# Reading a Binding Site: A Three-Helix Minibinder on a ParA-Like Protein

## The site and the starting contacts

Y83 is the residue to find first. This target tyrosine sits on a helix in the middle of the site, and side chains from several parts of the binder gather around it. The target is a bacterial CobQ/CobB/MinD/ParA nucleotide binding domain-containing protein. Every structure and every outcome here is computed by a model; nothing has been measured in a laboratory, so whether any of these designs really binds is unknown.

Target sequence: MGYVIAIAGKGGTGKTTIAALILKVIKDKKLGSLLAVDADPNSNLGEALGQEAKETVGSIINEVAAHPDQIPAGMSKDRFIEYRLQTAIREGDGFDLLTMGRPEGPGCYCYVNNVLRNIVAKLIKEYDYVVIDNEAGLEHFSRRTTGCADTLVVISDYTKVGLRSAKRIKELVDELGVKVKNKLLIINRSSVFIDRQAVKNTGLNYIGEIPEDKSINKINQNGGSLLSLTDKATSLKMLRKIGDVIWQKN

Starting design, a 64-residue minibinder: MSRWLRYRLRLLSAGPEDFSRAVRQAYERYRRSGDPGSREARRSFDAELLRVFAQYPETAERLL

Structure prediction before any mutation:
């Protein structure tokens, strides 16, 4: 069974940047086979990793719905969707990428929920590590596509508003009954002042902070891949210092 | 070997002999294409596999 790391956070906290950094550290350490899952339609983990998104889970489902005549005679729609979703996995250098995409219409993922759950469960078992970049509403947790994440990493800025949002994410996970062993907090783009009481009030296990990093800003300005960061990057240095609890099994 | 190909090649030994033979024949044509790994060669191989699935739908339902 692969080790599942779920990343969550409100928009604007740098959640996807931290997810990319975690993926880079796992890749560089050669900890095993690695799947990146982009489960936040408002961010672009693929771009952060230097991957061009061609097909998403959502676009494949929409294409099959729009063109049912493409389903071979005698083949169920569910099996055809499963076969097509195998083409949505992008092979990168030292990792694979699955992009969930934006659902077209409210019920798109609901209609195929059992198929998605089965495919994701199979994919998780194929990899040593799975890193999932979630939207703040945790829709894929509520659909049980990840089922049992081993570690949840909530990303927040240092503000009271940001930490209140981190607390709500923790509360949502608890209300959904999702089994999670470790519920961690990282404060991104920190300052010298952090409200320790607000951090404690999240109910998350605070493991440290990642400083603002000019090398990330330069890569983002130029449209490059965060995988090109060197070990001189202050963000990577700090993530390596605080991050062992994220990827260590036991 | 790419994940794309590895997923499909598991079908070579997964089903009854007639199904496996049809998959192998499609794979041999893919291998002998002028540019294996190309987008067009992959699309052609997938089209052949979908026809095999239509010929053996119960096997395809079980194995996929």
């Amino acid at each position: 069974m692969g080790y599942v790391i779920a990343i969550a956070g409100k928009g604007g906290t740098g959640k996807t940047t931290i997810a990319a950094l975690i993926l880079k550290v796992i890749k560089d350490k050669k900890l095993g086979s690695l799947l990146a899952v982009d489960a936040d339609p408002n961010s672009n983990l693929g771009e952060a990793l230097g991957q061009e998104a061609k097909e998403t889970v959502g676009s494949i489902i929409n294409e099959v719905a729009a063109h049912p005549d493409q389903i071979p005679a005698g083949m169920s729609k569910d099996r055809f969707i499963e076969y097509r979703l195998q083409t949505a996995i992008r092979e990168g250098d030292g990792f694979d990428l699955l992009t969930m995409g934006r659902p077209e219409g409210p019920g798109c993922y609901c209609y195929v929920n059992n198929v998605l759950r089965n495919i994701v469960a199979k994919l998780i078992k194929e990899y040593d590590y799975v890193v999932i970049d979630n939207e703040a509403g945790l829709e894929h947790f509520s659909r049980r596509t990840t089922g049992c994440a081993d570690t949840l990493v909530v990303i927040s800025d240092y503000t009271k508003v940001g930490l209140r949002s981190a607390k709500r994410i923790k509360e949502l996970v608890d209300e959904l009954g999702v089994k999670v062993k470790n519920k961690l907090l990282i404060i991104n783009r920190s300052s010298v002042f952090i409200d320790r009481q607000a951090v404690k009030n999240t109910g998350l296990n605070y493991i440290g902070e990642i400083p603002e990093d000019k090398s990330i800003n330069k890569i983002n300005q130029n449209g490059g891949s965060l995988l090109s960061l060197t070990d001189k990057a202050t963000s990577l240095k700090m993530l390596r210092k605080i991050g062992d609890v994220i990827w260590q099994k036991n | 070997m790419s994940r794309w190909l590895r997923y499909r090649l598991r079908l070579l030994s997964a089903g009854p002999e007639d199904f496996s033979r049809a998959v192998r024949q499609a794979y041999e044509r893919y291998r002998r294409s002028g540019d294996p790994g190309s987008r067009e060669a992959r699309r052609s191989f997938d089209a052949e596999l979908l026809r095999v699935f239509a010929q053996y739908p119960e096997t395809a339902e079980r194995l996929l």

Around Y83, the target offers three kinds of surface. Beside it lie P72, M75 and F80, which are largely nonpolar. R79 brings positive charge at one side, while E91 and E126 bring negative charge at another.

The starting binder meets this surface with helix 1, helix 3 and its C-terminal end. On helix 1, binder R3 forms a salt bridge with target E126 and hydrogen bonds to Q86 and Y127, Y7 packs on Y83 and Q86, and R8 hydrogen-bonds to Y83. On helix 3, L50 and F53 cover nonpolar surface around Y83. Near the end of the chain, E61 hydrogen-bonds to S76, and L64 packs on M75 and Y83.

Each candidate below changes the working design, the best one so far. A mutation is carried forward only if its candidate becomes the new working design.

## Helices 1 and 3 around Y83

The first candidate, R3N/R8D/F53Y/L64M, is predicted to impair binding severely, so the starting design stays in place. The model no longer settles on a trustworthy placement for the binder. At position 3, asparagine is shorter and uncharged, so it cannot replace arginine's salt bridge with target E126; that probably contributes. The other three mutations also touch the Y83 area, and their shares cannot be separated.

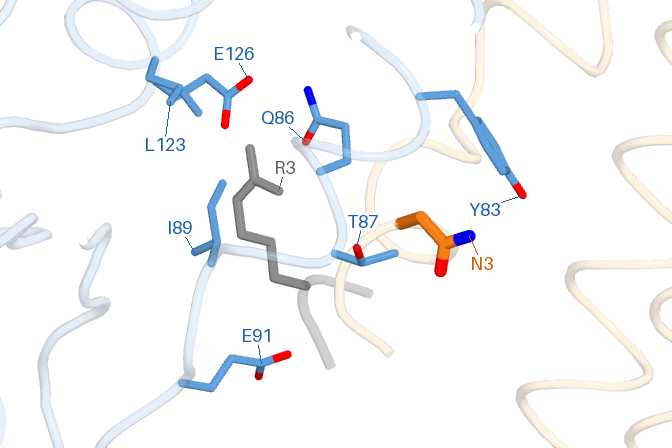
Binder R3N, laid onto the earlier pose, with the old side chain gray, the new one orange and target residues including Q86, E91 and E126 blue. Each close-up shows one of several predicted models, with close polar atoms joined by dashes; the text counts only contacts that most of the models share.

Next comes R8H/A14E/L50V/R51K, which is predicted to improve binding and becomes the working design. H8 keeps the hydrogen bond to target Y83 and now packs on it too, plausibly because histidine's flat ring suits an aromatic neighbor. V50 is smaller than leucine yet still covers P72, F80 and Y83. Positions 14 and 51 have no steady target contact before or after. Elsewhere, binder R42 gains a salt bridge with E91, while D46 stops packing on Y83 but keeps its hydrogen bond there. The gain belongs to the set.

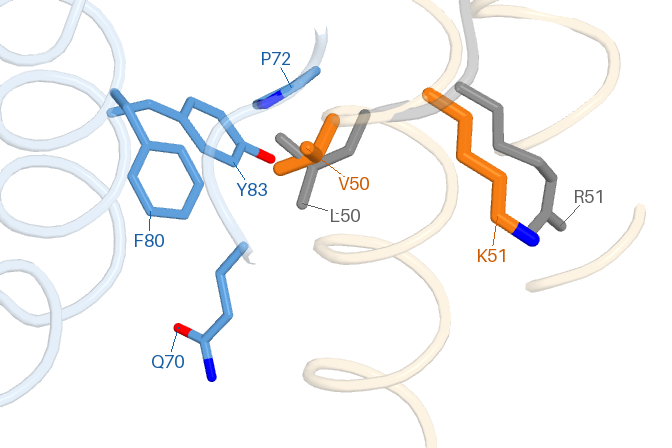
Binder L50V and R51K, with target Q70, P72, F80 and Y83.

## The C-terminal end beside R79

Candidate D46E/L49R/P57L/E61D is predicted to impair binding badly, and none of it is kept. In the working design, L49 packs on target Y83, P57 packs on G74, and E61 both packs on R79 and forms a salt bridge with it. With all four changed, no reliable interface remains. L49R is a likely contributor, since it puts a charged side chain where a nonpolar one covered Y83.

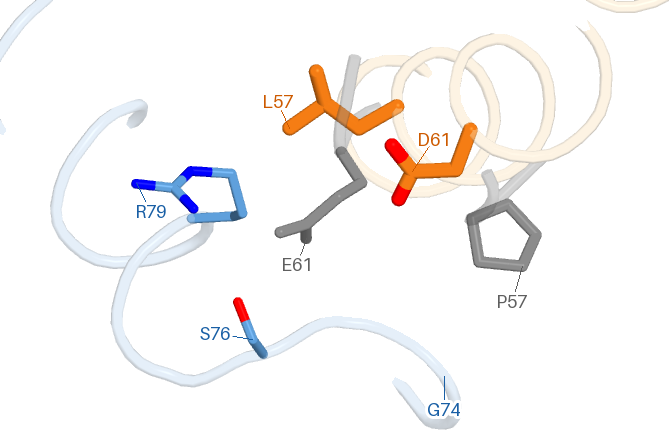
Binder E61D and P57L, laid onto the earlier pose, near target G74, S76 and R79.

With R10Q/F53Y/L64A, binding is again predicted to be strongly impaired, and the working design stands. Binder R10 has no steady target contact to lose. L64 does: its side chain packs on target R79 and Y83, and its backbone hydrogen-bonds to K122. Alanine is much smaller and probably covers too little of that surface. F53Y keeps an aromatic ring but adds a polar group beside M75, so it may matter as well.

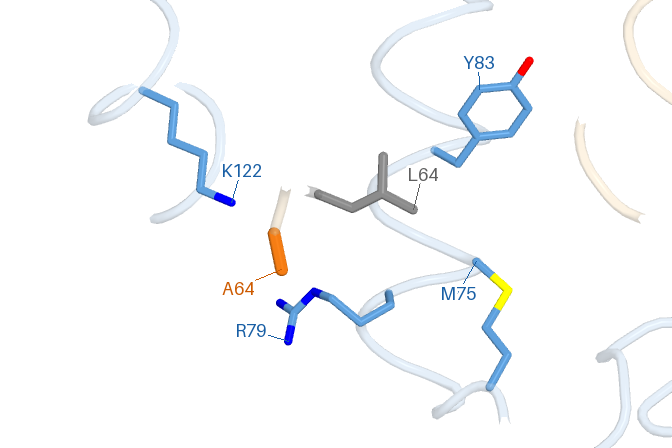
Binder L64A, laid onto the earlier pose, near target M75, R79, Y83 and K122.

## The acidic edge and the nonpolar center

S2D/R10F/R42E/F53G is predicted to impair binding by a wide margin and is dropped. Binder R42, on helix 3, holds a salt bridge with target E91, and S2 lies at the fringe of that same residue. Both mutations put an acid near an acid, which likely causes repulsion. Meanwhile, F53G removes the whole side chain that packed on M75 and Y83, so the damage has more than one possible source.

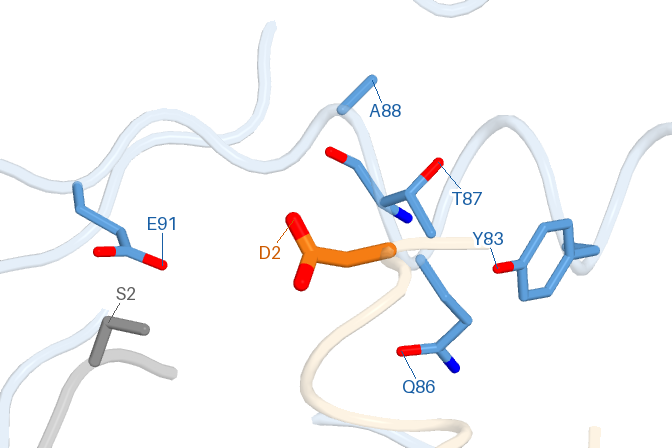
Binder S2D, laid onto the earlier pose, near target Y83, Q86, T87, A88 and E91.

The candidate L49F/F53V/E61R/L64I fares no better: it is predicted to impair binding greatly, and the working design is unchanged. E61R replaces the partner of target R79 with a second positive charge, a probable source of repulsion. The other three mutations swap one nonpolar side chain for another around Y83. Their presence in a failed set does not show that any one of them is harmful.

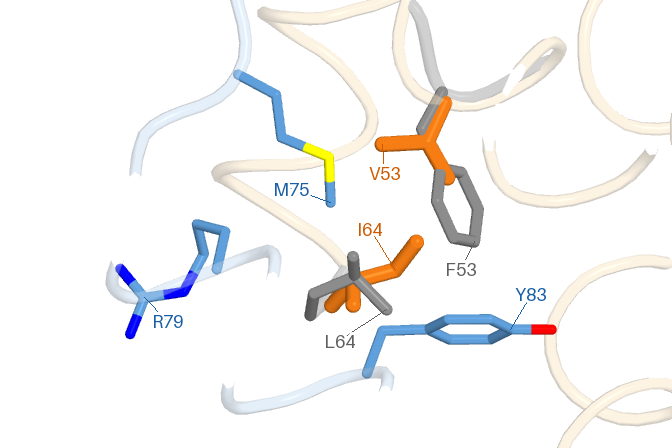
Binder L64I and F53V, laid onto the earlier pose, near target M75, R79 and Y83.

R3E/P57I/E61Q/L64P is also predicted to impair binding heavily, and it is not adopted. Here the binder moves to a different pose. E3, Q61 and P64 have no steady target contact, and I57 only grazes F80 and R84. The likeliest single reason is R3E, which would set a negative charge against target E126 in the old position.

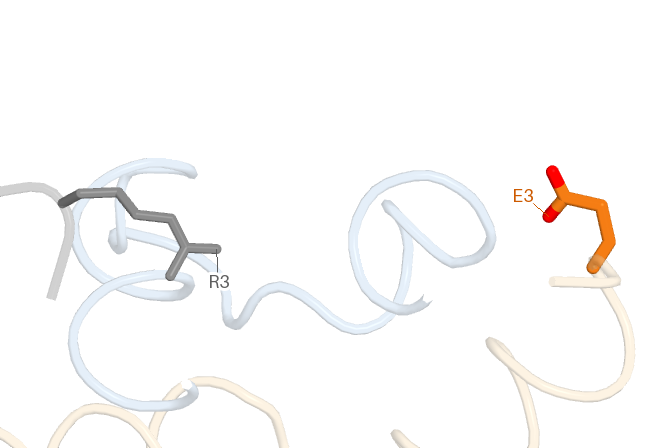
Binder R3E, with the old binder laid onto the new pose and no target residue close enough to be drawn.

For R42E/F53Q/E61I, the model again predicts much impaired binding, leaving the working design as it was. Two charge pairs are broken at once: binder R42 with target E91, and binder E61 with target R79. Isoleucine has no charge to offer R79, and glutamate at position 42 would face E91 with like charge. F53Q also trades an aromatic ring for a polar side chain, so the loss cannot be assigned to one site.

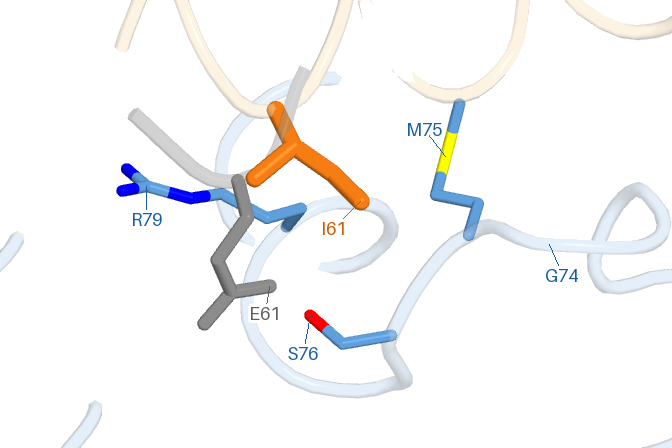
Binder E61I, near target G74, M75, S76 and R79.

## Helix 1 against Q86 and E126

Candidate R3E/Y7F/F53L/P57R is predicted to impair binding severely and is set aside. Binder R3 hydrogen-bonds to Q86, packs on I89 and E91, and pairs with E126, while its backbone also hydrogen-bonds to E91. Reversing its charge probably turns the attraction to E126 into repulsion. Y7F is a gentler change that keeps the ring facing Y83 and Q86, but this set cannot show its separate effect.

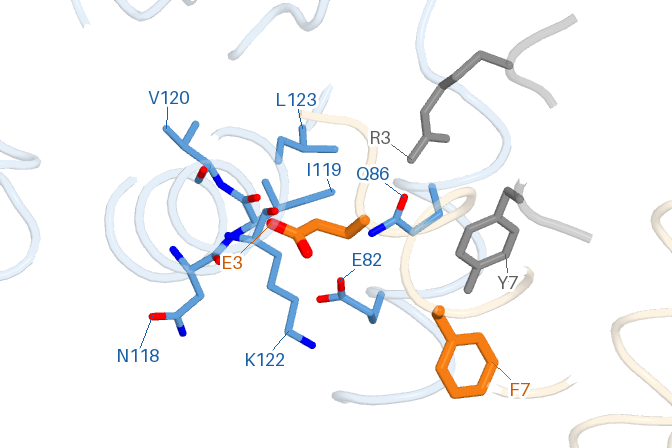
Binder R3E and Y7F, laid onto the earlier pose, near target residues including E82, Q86, K122 and L123.

Y7F/R10L/F53L/E61D is predicted to impair binding strongly, although this time many contacts survive. F7 still packs on Y83 and Q86, and D61 keeps the salt bridge with R79 while losing the packing. L53 stays on Y83 but leaves M75, perhaps because leucine lacks the broad ring of phenylalanine. H8 also stops packing on Y83, and P57 leaves G74. New contacts to M75 from V50 and A54 do not make up for this, and the contacts alone do not explain so large a drop.

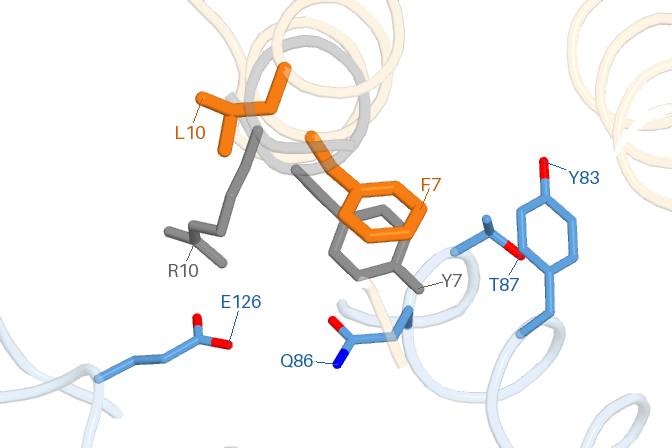
Binder Y7F and R10L, near target Y83, Q86, T87 and E126.

R3K/Y7M/E61T also brings a large predicted impairment, so all three original residues remain. Lysine keeps the positive charge at position 3, yet the combination still yields no dependable pose. One plausible weakness is E61T, because threonine cannot supply the negative charge that pairs with target R79. Y7M removes an aromatic ring from beside Y83 as well, so the result is not a clean test of lysine.

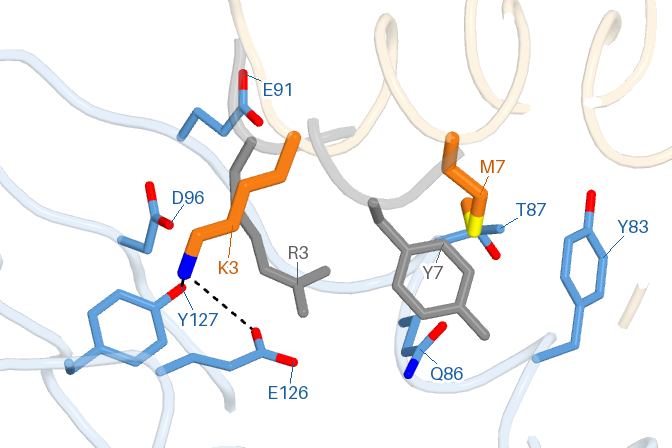
Binder R3K and Y7M, near target residues including Y83, Q86, E91 and E126.

## Helix 3 and the residues facing away

R39P/S44A/D46E is predicted to improve binding, and it becomes the working design. Positions 39 and 44 have no steady target contact before or after. E46 keeps packing on target T87 but gives up the hydrogen bond to Y83. F53 gains packing on P72 and A60 gains it on M75, while V50 loses its contact with Y83. These exchanges do not clearly explain the gain. D46E appeared earlier in a failed set, so its effect evidently depends on its company or on the surrounding design.

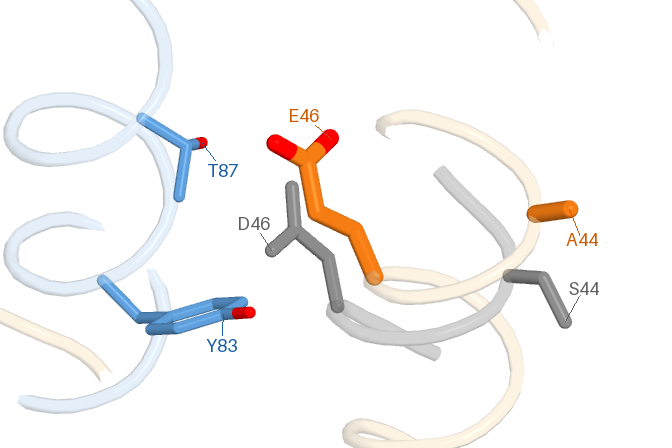
Binder D46E and S44A, near target Y83 and T87.

E28D, a single mutation on helix 2, is predicted to leave binding about the same, and E28 is retained. Neither side chain has a steady target contact, and both carry a negative charge, which fits the flat result.

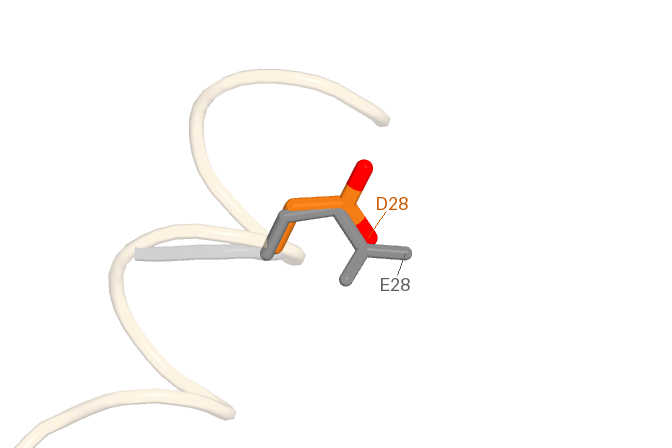
Binder E28D, with no target residue close enough to be drawn.

## Polar anchors and aromatic neighbors

With R3Y/E46K/P57Y, binding is predicted to be impaired drastically, and the working design holds. R3 now reaches both Q86 and Y127 by hydrogen bonds, besides its salt bridge with E126. Tyrosine is aromatic and can hydrogen-bond, but it has no positive charge for E126, a likely part of the loss. E46K and P57Y alter the contacts with T87 and G74 at the same time.

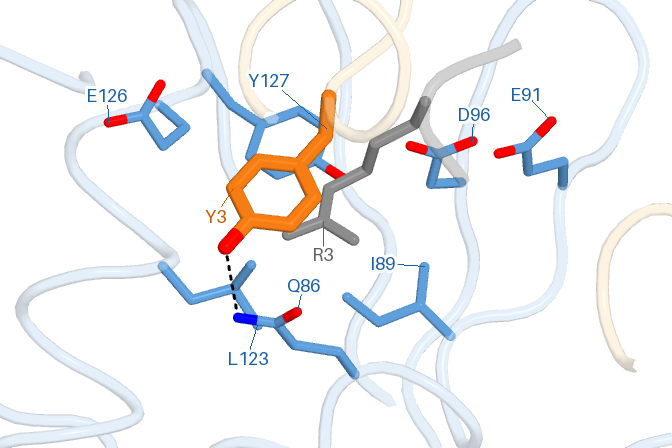
Binder R3Y, near target residues including Q86, E91, E126 and Y127.

Y7R/H8R/F53I is likewise predicted to impair binding very strongly and is rejected. Three aromatic side chains near target Y83 disappear together, and losing that ring-rich surroundings probably hurts. Arginine at position 8 did hydrogen-bond to Y83 in the starting design, so H8R alone is not an obvious culprit.

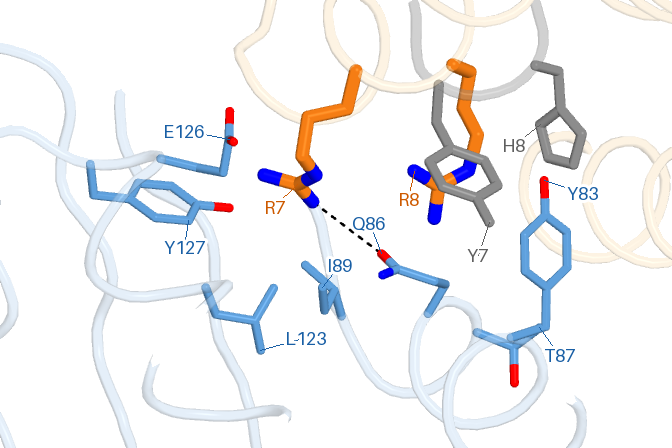
Binder Y7R and H8R, near target residues including Y83, Q86, T87 and E126.

The candidate R3Y/E46G/A60M/E61A is predicted to impair binding profoundly, and nothing from it is kept. Before the change, E61 hydrogen-bonds to S76 and packs on R79. Alanine's small nonpolar side chain cannot make those hydrogen bonds, which offers one reasonable explanation. R3Y again removes the charge facing E126, and A60M enlarges a residue that already packs on M75.

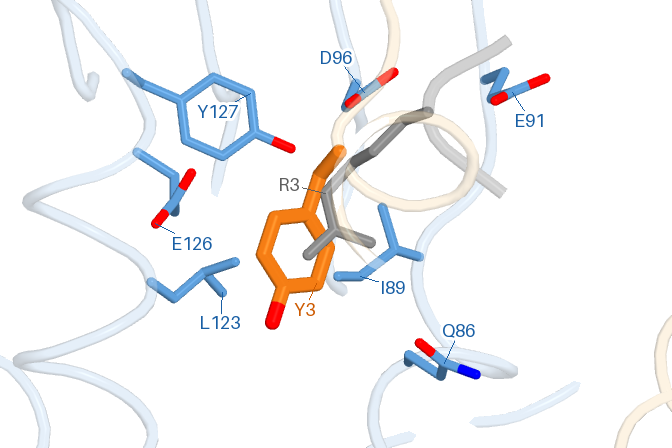
Binder R3Y, near target residues including Q86, I89, E91 and E126.

## Helix 1 and the C-terminal tail

L11F, a lone mutation on helix 1, is predicted to improve binding and enters the working design. Position 11 has no steady target contact with either side chain, so any benefit must be indirect. V50 returns to Y83 and E61 regains its salt bridge with R79, but F53 leaves P72, P57 leaves G74 and A60 leaves M75. That mixed exchange does not explain the improvement.

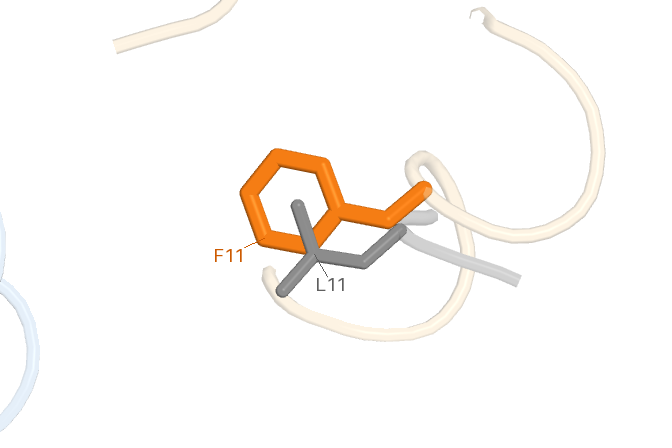
Binder L11F, with no target residue close enough to be drawn.

W4Y/Y7F/E61Y/L64E is predicted to impair binding severely, so the working design keeps all four residues. W4 contributes a backbone hydrogen bond to target E91, which does not depend directly on its side chain. The change at E61 is easier to interpret: tyrosine lacks the negative charge that pairs with R79. L64E also replaces a nonpolar side chain beside Y83, and the two effects cannot be separated.

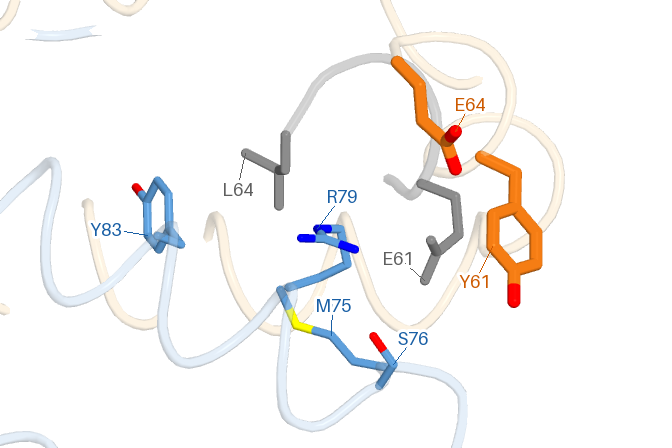
Binder L64E and E61Y, laid onto the earlier pose, near target M75, S76, R79 and Y83.

The best design overall is therefore the one completed by L11F, and its binding is predicted to be far better than that of the starting design.

Final design: MSRWLRYHLRFLSEGPEDFSRAVRQAYERYRRSGDPGSPEARRAFEAELVKVFAQYPETAERLL

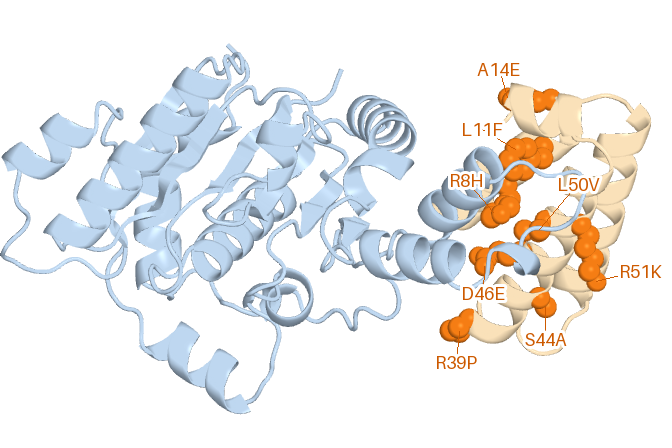
The whole final complex, with the target pale blue, the binder pale orange and the side chains that differ from the start shown as orange spheres.

## What this target wants from a binder

The predictions favor an aromatic and nonpolar cluster around target Y83. Y7, H8, L49, V50, F53 and L64 supply it in the final design. F53 deserves particular caution: polar, smaller and differently shaped replacements all appear in failed sets, though always with other mutations. Y7F can preserve the local contacts, so its own cost remains unknown.

Charge should match the surface. The predictions favor arginine at position 3, facing Q86 and E126, and a positive residue at 42, facing E91. Lysine at 3 has not been tested alone. At 61, glutamate suits S76 and R79; even aspartate, which can keep the salt bridge, has appeared only in failed combinations. Acids facing E91 or E126, and a positive charge facing R79, are best avoided.

Finally, residues away from the target still deserve attention. L11F is predicted to help on its own without touching the target, whereas E28D changes little. The wisest course the predictions suggest is to preserve the charged anchors and the cluster around Y83, then explore supporting positions one at a time.